Scientist: The starting design is a nanobody against S-adenosylmethionine decarboxylase, with each chain numbered sequentially.

Target: MIYHKHLLVNAKVNNPINTEESGIEFLKNLVNQINMKIIKGPFASYVDAPGNRGLTAIVMIETSHIAFHIWDELDPALIQFDLYTCGQLDLDAVLKTFGSQFDIKEIDWVLFDRESGFVVEAQSS

Starting nanobody: QVQLVESGGGSVQAGGSLRLSCAASGSISSIRLLGWFRQAPGKEREGVAALDIDLGLKYYANSVKGRFTVSLDNAKNTVYLQMNSLKPEDTALYYCAASLGPVSRPRRPSYYAYWGQGTQVTVSA

The two are predicted to dock like this:
């Protein structure tokens, strides 16, 4: 069976990741916690543009991709996170990994079923 | 199987603070979510805050972010809603609610199976 799951997370955190190595380690840990397989990467790059500084990291998984960006000039820092998979998604494992990694001040998320448009399967609101 | 009793409501002037309590009893070991909801006259019941007990994640409506805080005292089986910087728009009957299911819509009333009888909060200008 082919799924079309798309999780978007917006979070504000006190302890952002701001090194490429830590971003890569976060993605490796996340992929392991959700029982998925990496096929390429992870790759990370720190964008050093005043007013837009932050870390971008991505990984290709067997069932699609995960990406995030952390904007560390804000206090608390802003995380935008994107996980798409054609497999099953363990939402609890993703949220647990976020809660273990970050001191979360605010979090909002939505899980879409994208097979026939954008149908909300679950959401924080 | 789960009984919820709210307390701590009352009247306060705008800018003031109140702390609501919700004592849980019965089959409480299986509770996944504890939520606070409110209903103003003529309006639909709306989610104000929720706590995911398993993951420790807290969810807030945009209208109360930065002003309200949800917390849990496990020893007393009591969930609290600390309400600071109160506004007349916060006037409502406040309910405590519990859900046993997986996290899907932590701020939606229809997701919750167990409800208290409510405590009135009135904020005067």

How does it sit?

Colleague: It lies across a helix, neighbouring strands and the target's tail. Binder Arg32 in CDR1 forms a salt bridge with the helix's Asp92, while CDR2 touches that helix and the strand carrying target Trp109. Framework Lys65 pairs with target Glu106 and Asp108, and CDR3 follows the tail. These structures and all the effects on binding are model predictions, with no assay behind them. Each variant is compared with the template, the best design so far.

Scientist: In CDR3, Arg105 grazes target Val120, Glu121, Gln123 and Ser125, and Pro106 rests on Ser124. How would predicted binding shift with R105P and P106R together?

Colleague: It would likely weaken, and no reliable pose emerges. Moving the proline may bend the loop unfavourably, but the two substitutions can't be judged separately.

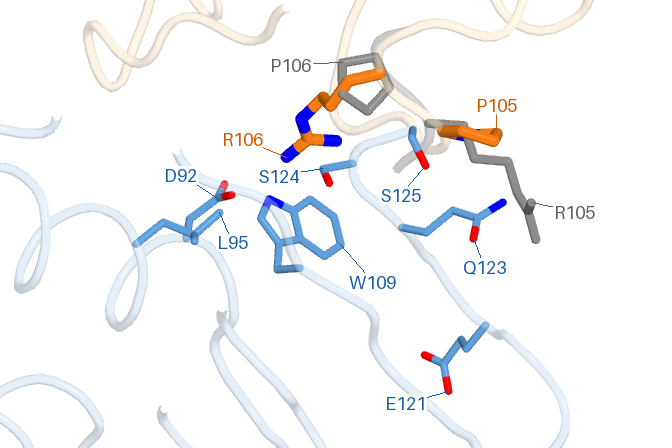
R105P and P106R near target Trp109, Glu121 and Gln123 to Ser125, with old side chains gray, new ones orange and target residues blue. The close-ups each come from a single predicted structure, whose polar contacts are dashed; the discussion ignores those that don't recur across predictions.

Scientist: Leu57 in CDR2 leans on the helix at Leu95. Is the target expected to be held less tightly after L57F?

Colleague: No, about equally tightly. The ring keeps Leu95 and also reaches target Gly99, Ile104 and Ile107. There seems to be room for it, but the wider contact earns nothing, so leucine stays.

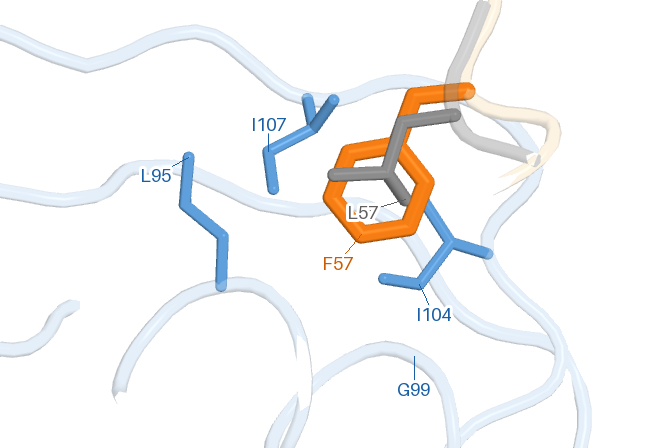
L57F with target Leu95, Gly99, Ile104 and Ile107.

Scientist: Arg32 has that salt bridge to target Asp92. Is predicted binding preserved in the R32L variant?

Colleague: No, it's greatly reduced, and the nanobody has no dependable placement. Leucine offers the carboxylate neither charge nor hydrogen bonds, which suggests that the salt bridge anchors the complex.

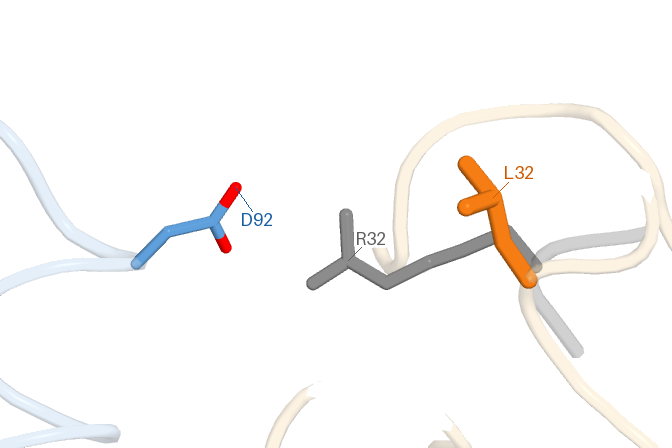
R32L with target Asp92.

Scientist: What if the same arginine facing Asp92 becomes histidine, R32H?

Colleague: Binding would probably weaken sharply, again with an uncertain pose. Histidine is polar, but shorter and mostly uncharged at neutral pH, so it presumably can't replace arginine's reach and charge.

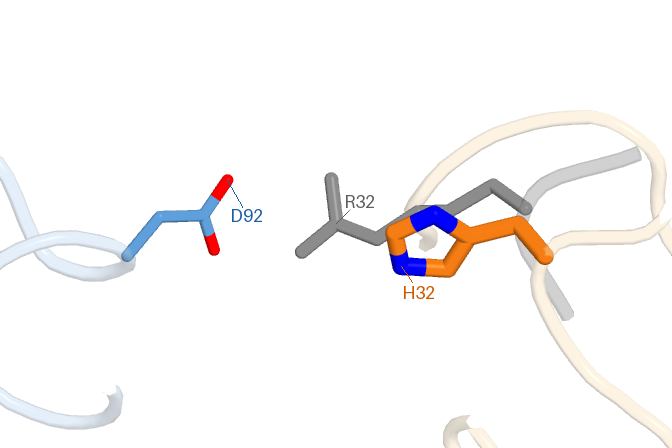
R32H with target Asp92.

Scientist: Arg105 only brushes the target's last strand and tail. Does R105Y loosen the predicted hold?

Colleague: No, it stays about level. Tyrosine settles against target Val120, Ala122 and Gln123, while binder Val103 loses contact with target Trp109. The gain and loss may cancel, and the template is unchanged.

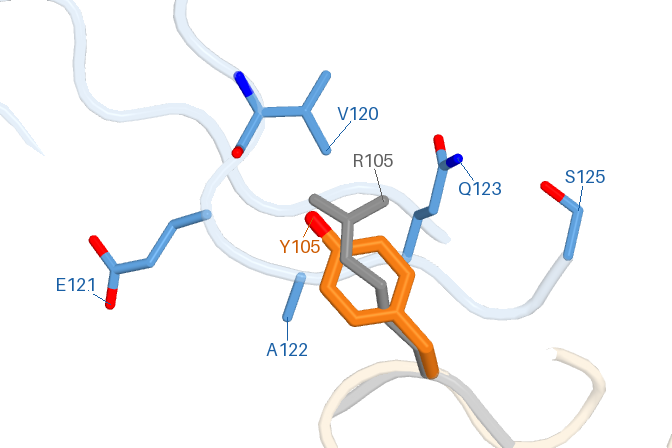
R105Y with target Val120 to Gln123 and Ser125.

Scientist: Tyr59 in CDR2 lies against target Ile107, Trp109 and Ser124, and hydrogen-bonds to Trp109. Does predicted binding survive Y59D?

Colleague: It drops steeply, and no trustworthy pose remains. Aspartate removes the ring and probably puts a charge beside a largely nonpolar patch, close to the target's own Asp108.

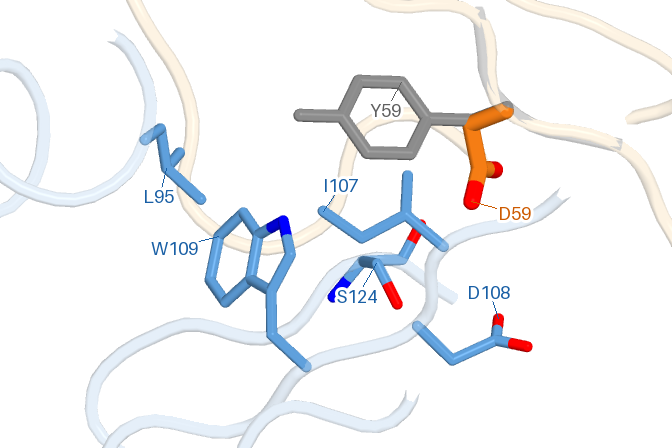
Y59D laid onto the template's pose, with target Leu95, Ile107, Asp108, Trp109 and Ser124.

Scientist: How would binding be expected to shift if Arg105, with its glancing contacts along the last strand, were changed by R105F?

Colleague: It would probably strengthen, and this becomes the template. Phenylalanine covers target Val120, Glu121, Ala122 and Gln123. Binder Pro106 now reaches target Trp109, and binder Arg108 hydrogen-bonds to Gln123. A nonpolar ring seems to suit the exposed valine and alanine. Tyrosine gave no such gain, so perhaps its hydroxyl seats the loop less well.

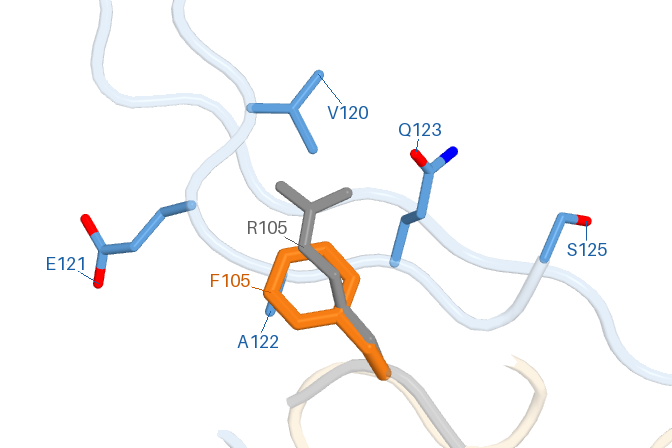
R105F with target Val120 to Gln123 and Ser125.

Scientist: Given that hydrogen bond from binder Arg108 to target Gln123, will R108Q leave the target less tightly bound in the predictions?

Colleague: No, just as tightly. Glutamine bonds to the backbone of target Ser125 instead, and binder Lys65 loses some contact with target Glu106. One polar link apparently serves as well as the other. Arginine remains.

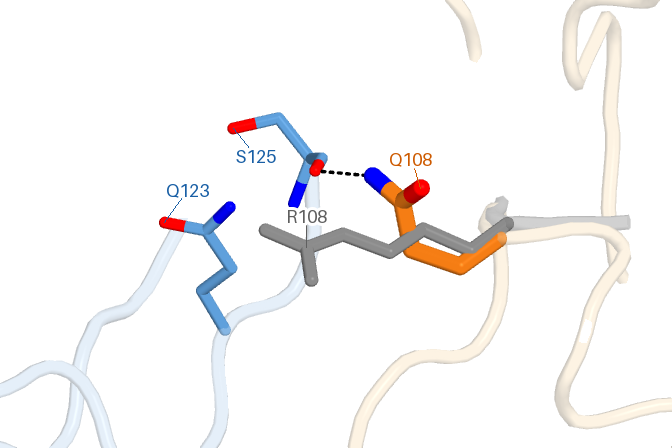
R108Q with target Gln123 and Ser125.

Scientist: Binder Tyr59 touches target Ile107, Trp109 and Ser124, and Val103 in CDR3 also meets Trp109. Is predicted binding preserved with Y59V plus V103L?

Colleague: No, it's reduced. Val59 keeps only Trp109, without the hydrogen bond. Leu103 touches Trp109 and target Leu95, but binder Leu55 comes off Leu95. Losing the tyrosine is a plausible cause, though the leucine could contribute.

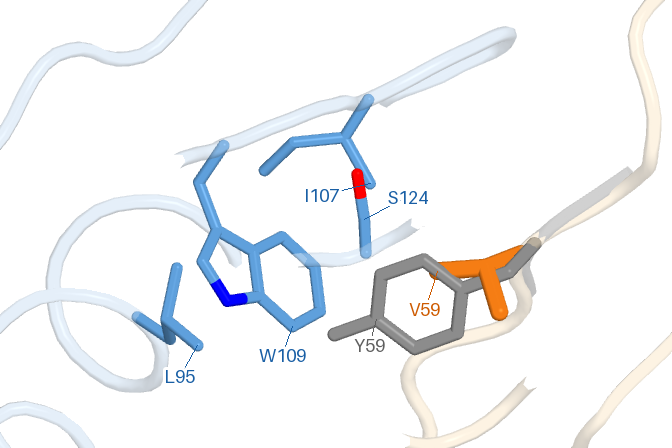
Y59V with target Leu95, Ile107, Trp109 and Ser124.

Scientist: Binder Pro106 now sits against target Trp109 and Ser124. What would P106V do to binding?

Colleague: It would likely strengthen it, so valine joins the template. Val106 keeps Ser124 and makes a backbone hydrogen bond with target Gln123, while binder Arg108 lets go of that residue. Proline has no amide hydrogen to donate, so replacing it probably lets CDR3 pair more fully with the target's strand.

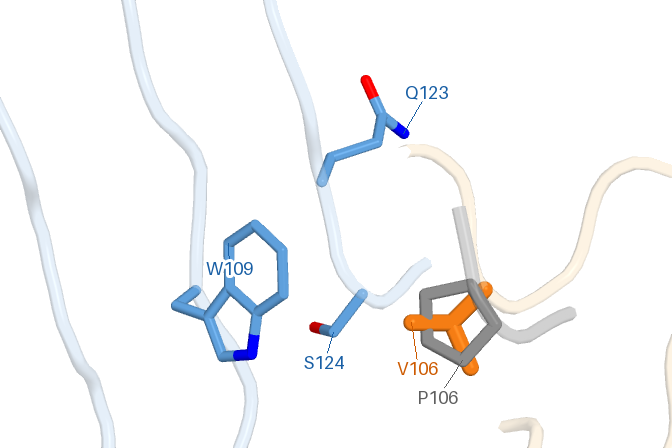
P106V with target Trp109, Gln123 and Ser124.

Scientist: Further along CDR3, Arg107 rests on target Ser125, and Ala113 has no lasting target contact. Is a looser hold predicted after R107L with A113D?

Colleague: No, a tighter one, and both are carried forward. Leu107 still rests on Ser125, Asp113 makes no consistent contact, and binder Lys65 loses its salt bridge to target Glu106. Those contacts don't explain the gain, and neither substitution can be credited alone.

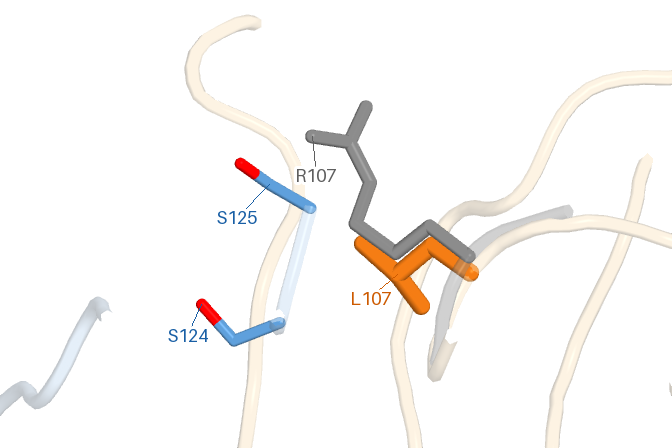
R107L with target Ser124 and Ser125.

Scientist: Arg32 still pairs with target Asp92. With CDR3 changed, is predicted binding preserved under R32H?

Colleague: No, it falls heavily, and the pose is again unresolved. The gains elsewhere apparently can't make up for losing that salt bridge.

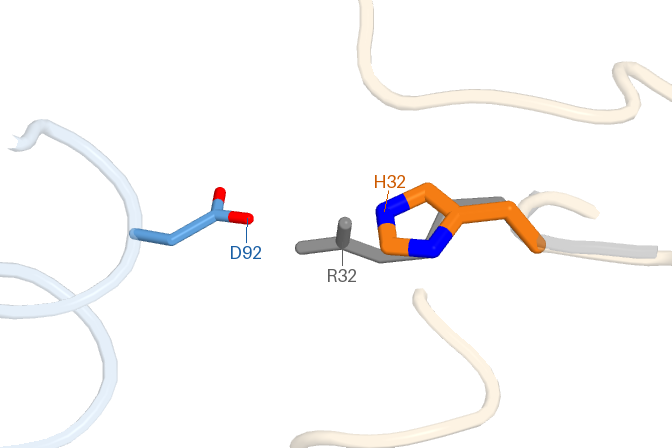
R32H laid onto the template's pose, with target Asp92.

Scientist: Binder Leu55 lies on the helix at Leu95 and Lys96, and Phe105 spans target Val120 to Gln123. How would binding shift with L55I and F105L?

Colleague: It would likely weaken. Ile55 keeps its helix contacts and adds Asp92, and binder Lys65 regains its bridge to target Glu106. Leu105, however, reaches only Ala122 and Gln123. That smaller footprint may be the cost, although the isoleucine can't be ruled out.

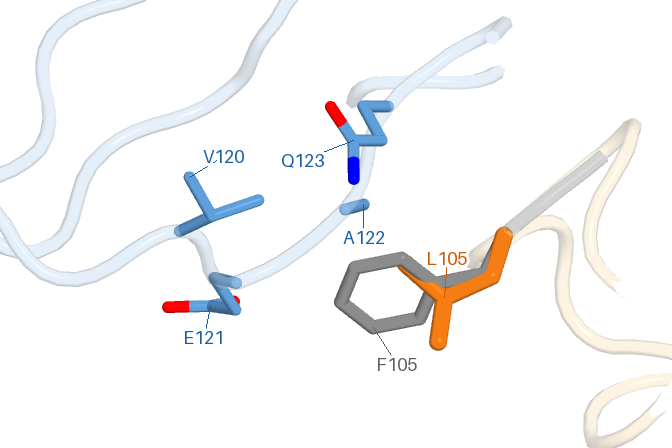
F105L with target Val120 to Gln123.

Scientist: Binder Leu107 touches the target's final residue, Ser125. Should we expect a less tight hold after L107M?

Colleague: No, an equal one. Methionine makes the same contact, so this position seems indifferent between two similarly sized nonpolar side chains. The template keeps leucine.

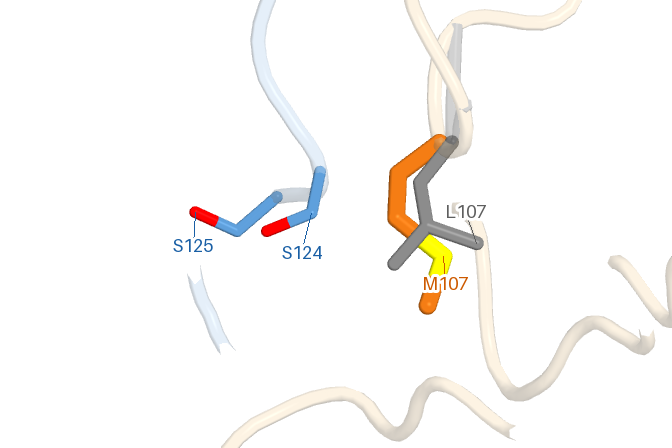
L107M with target Ser124 and Ser125.

Scientist: Tyr59 still contacts target Ile107 and Ser124, and both touches and hydrogen-bonds to Trp109. Is predicted binding maintained in the Y59F variant?

Colleague: No, it's reduced. Phenylalanine retains Ile107 and Ser124 but loses Trp109 altogether. Only the hydroxyl has gone, so its hydrogen bond probably matters and may also hold the ring against the tryptophan.

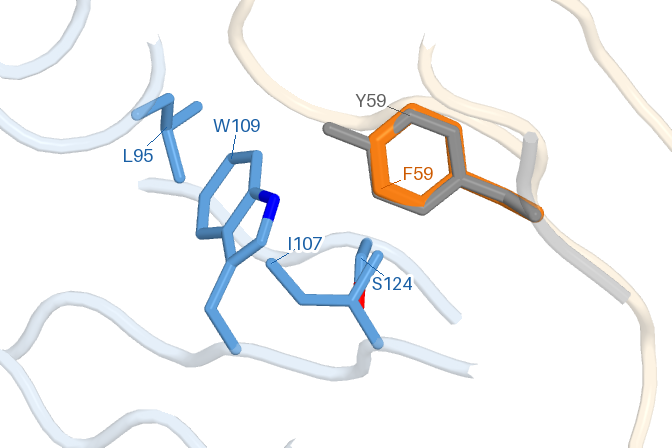
Y59F with target Leu95, Ile107, Trp109 and Ser124.

Scientist: Binder Ser104 and Val106 both make backbone hydrogen bonds with target Gln123, and in this template the valine also touches Trp109 and Ser124. What would S104P with V106P do?

Colleague: Binding would probably weaken a great deal. Pro104 keeps a backbone bond to Gln123 and touches target Ala122. Pro106 keeps the side-chain contacts but loses its backbone bond, and binder Val103 leaves Trp109. This fits the earlier advantage of valine over proline at 106, though Pro104 may add strain of its own.

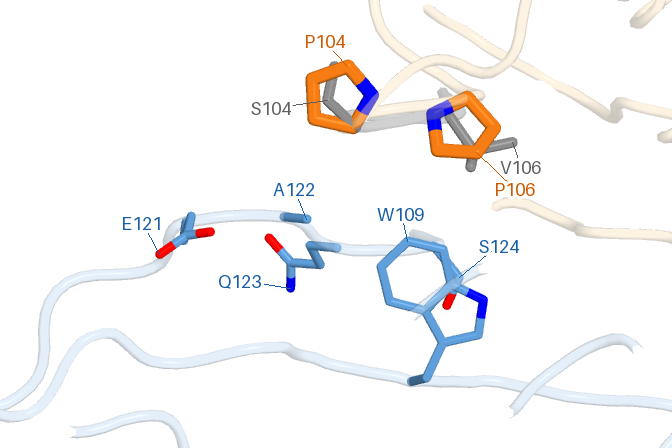
S104P and V106P with target Trp109 and Glu121 to Ser124.

Scientist: Phe105 covers target Val120 to Gln123, and Leu107 meets Ser125. Is the target predicted to be bound less tightly after F105H and L107T?

Colleague: Yes, far less tightly. His105 touches only Gln123, and binder Val106 loses target Trp109. Thr107 stays on Ser125 and adds a hydrogen bond to its backbone, and binder Lys65 again bridges to target Glu106. A smaller, polar ring probably suits Val120 and Ala122 poorly, but the threonine's share is unknown.

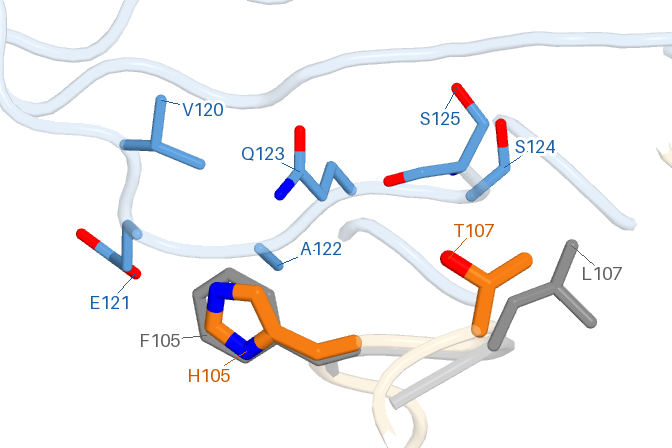
F105H and L107T with target Val120 to Ser125.

Scientist: Binder Val106 has its backbone bond to target Gln123 and contacts with Trp109 and Ser124. Is predicted binding preserved with V106L?

Colleague: Yes, essentially preserved. Leucine keeps all those contacts, which suggests that the available backbone amide counts for more than the exact side-chain shape. Valine stays.

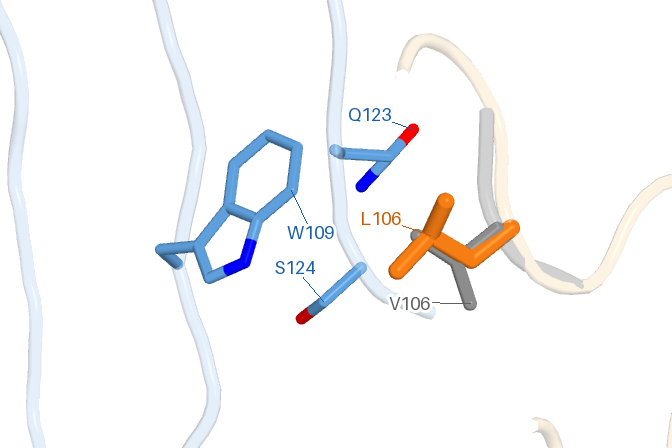
V106L with target Trp109, Gln123 and Ser124.

Scientist: Which design comes out best overall?

Colleague: The template carrying R105F, P106V, R107L and A113D. It is predicted to bind far better than the starting design, with a confidently modelled interface.

Final nanobody: QVQLVESGGGSVQAGGSLRLSCAASGSISSIRLLGWFRQAPGKEREGVAALDIDLGLKYYANSVKGRFTVSLDNAKNTVYLQMNSLKPEDTALYYCAASLGPVSFVLRPSYYDYWGQGTQVTVSA

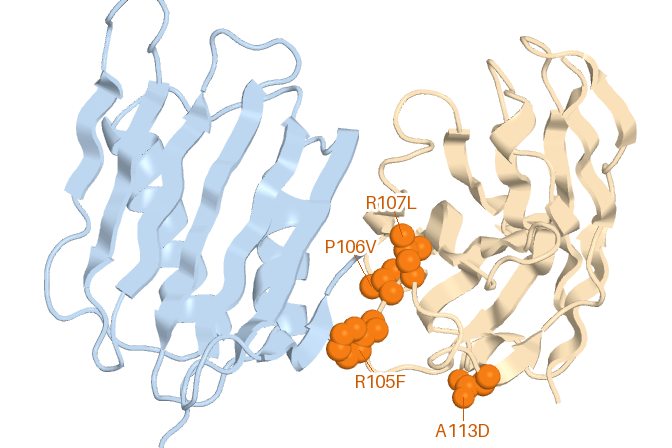
The whole final complex, with the target pale blue, the binder pale orange and side chains that differ from the start as orange spheres.

Scientist: So what does this target want from a binder?

Colleague: The predictions favor arginine at binder position 32 to pair with target Asp92, and tyrosine at 59, whose ring and hydroxyl both engage the patch around target Trp109. Nonpolar side chains at binder 55, 57 and 103 cover target Leu95 and Trp109, with nothing gained from a ring at 57.

Along the target's last strand, they favor phenylalanine at binder 105 and backbone pairing with Gln123 from 104 and 106, the latter as valine or leucine. The edges look more forgiving: leucine or methionine serves at binder 107, arginine or glutamine at 108, and the bridge from Lys65 to target Glu106 seems dispensable.

They argue against giving up the charge at 32, stripping the ring or hydroxyl from 59, or placing proline at 106. Smaller residues at 105 also look unpromising, though that evidence comes only from paired substitutions.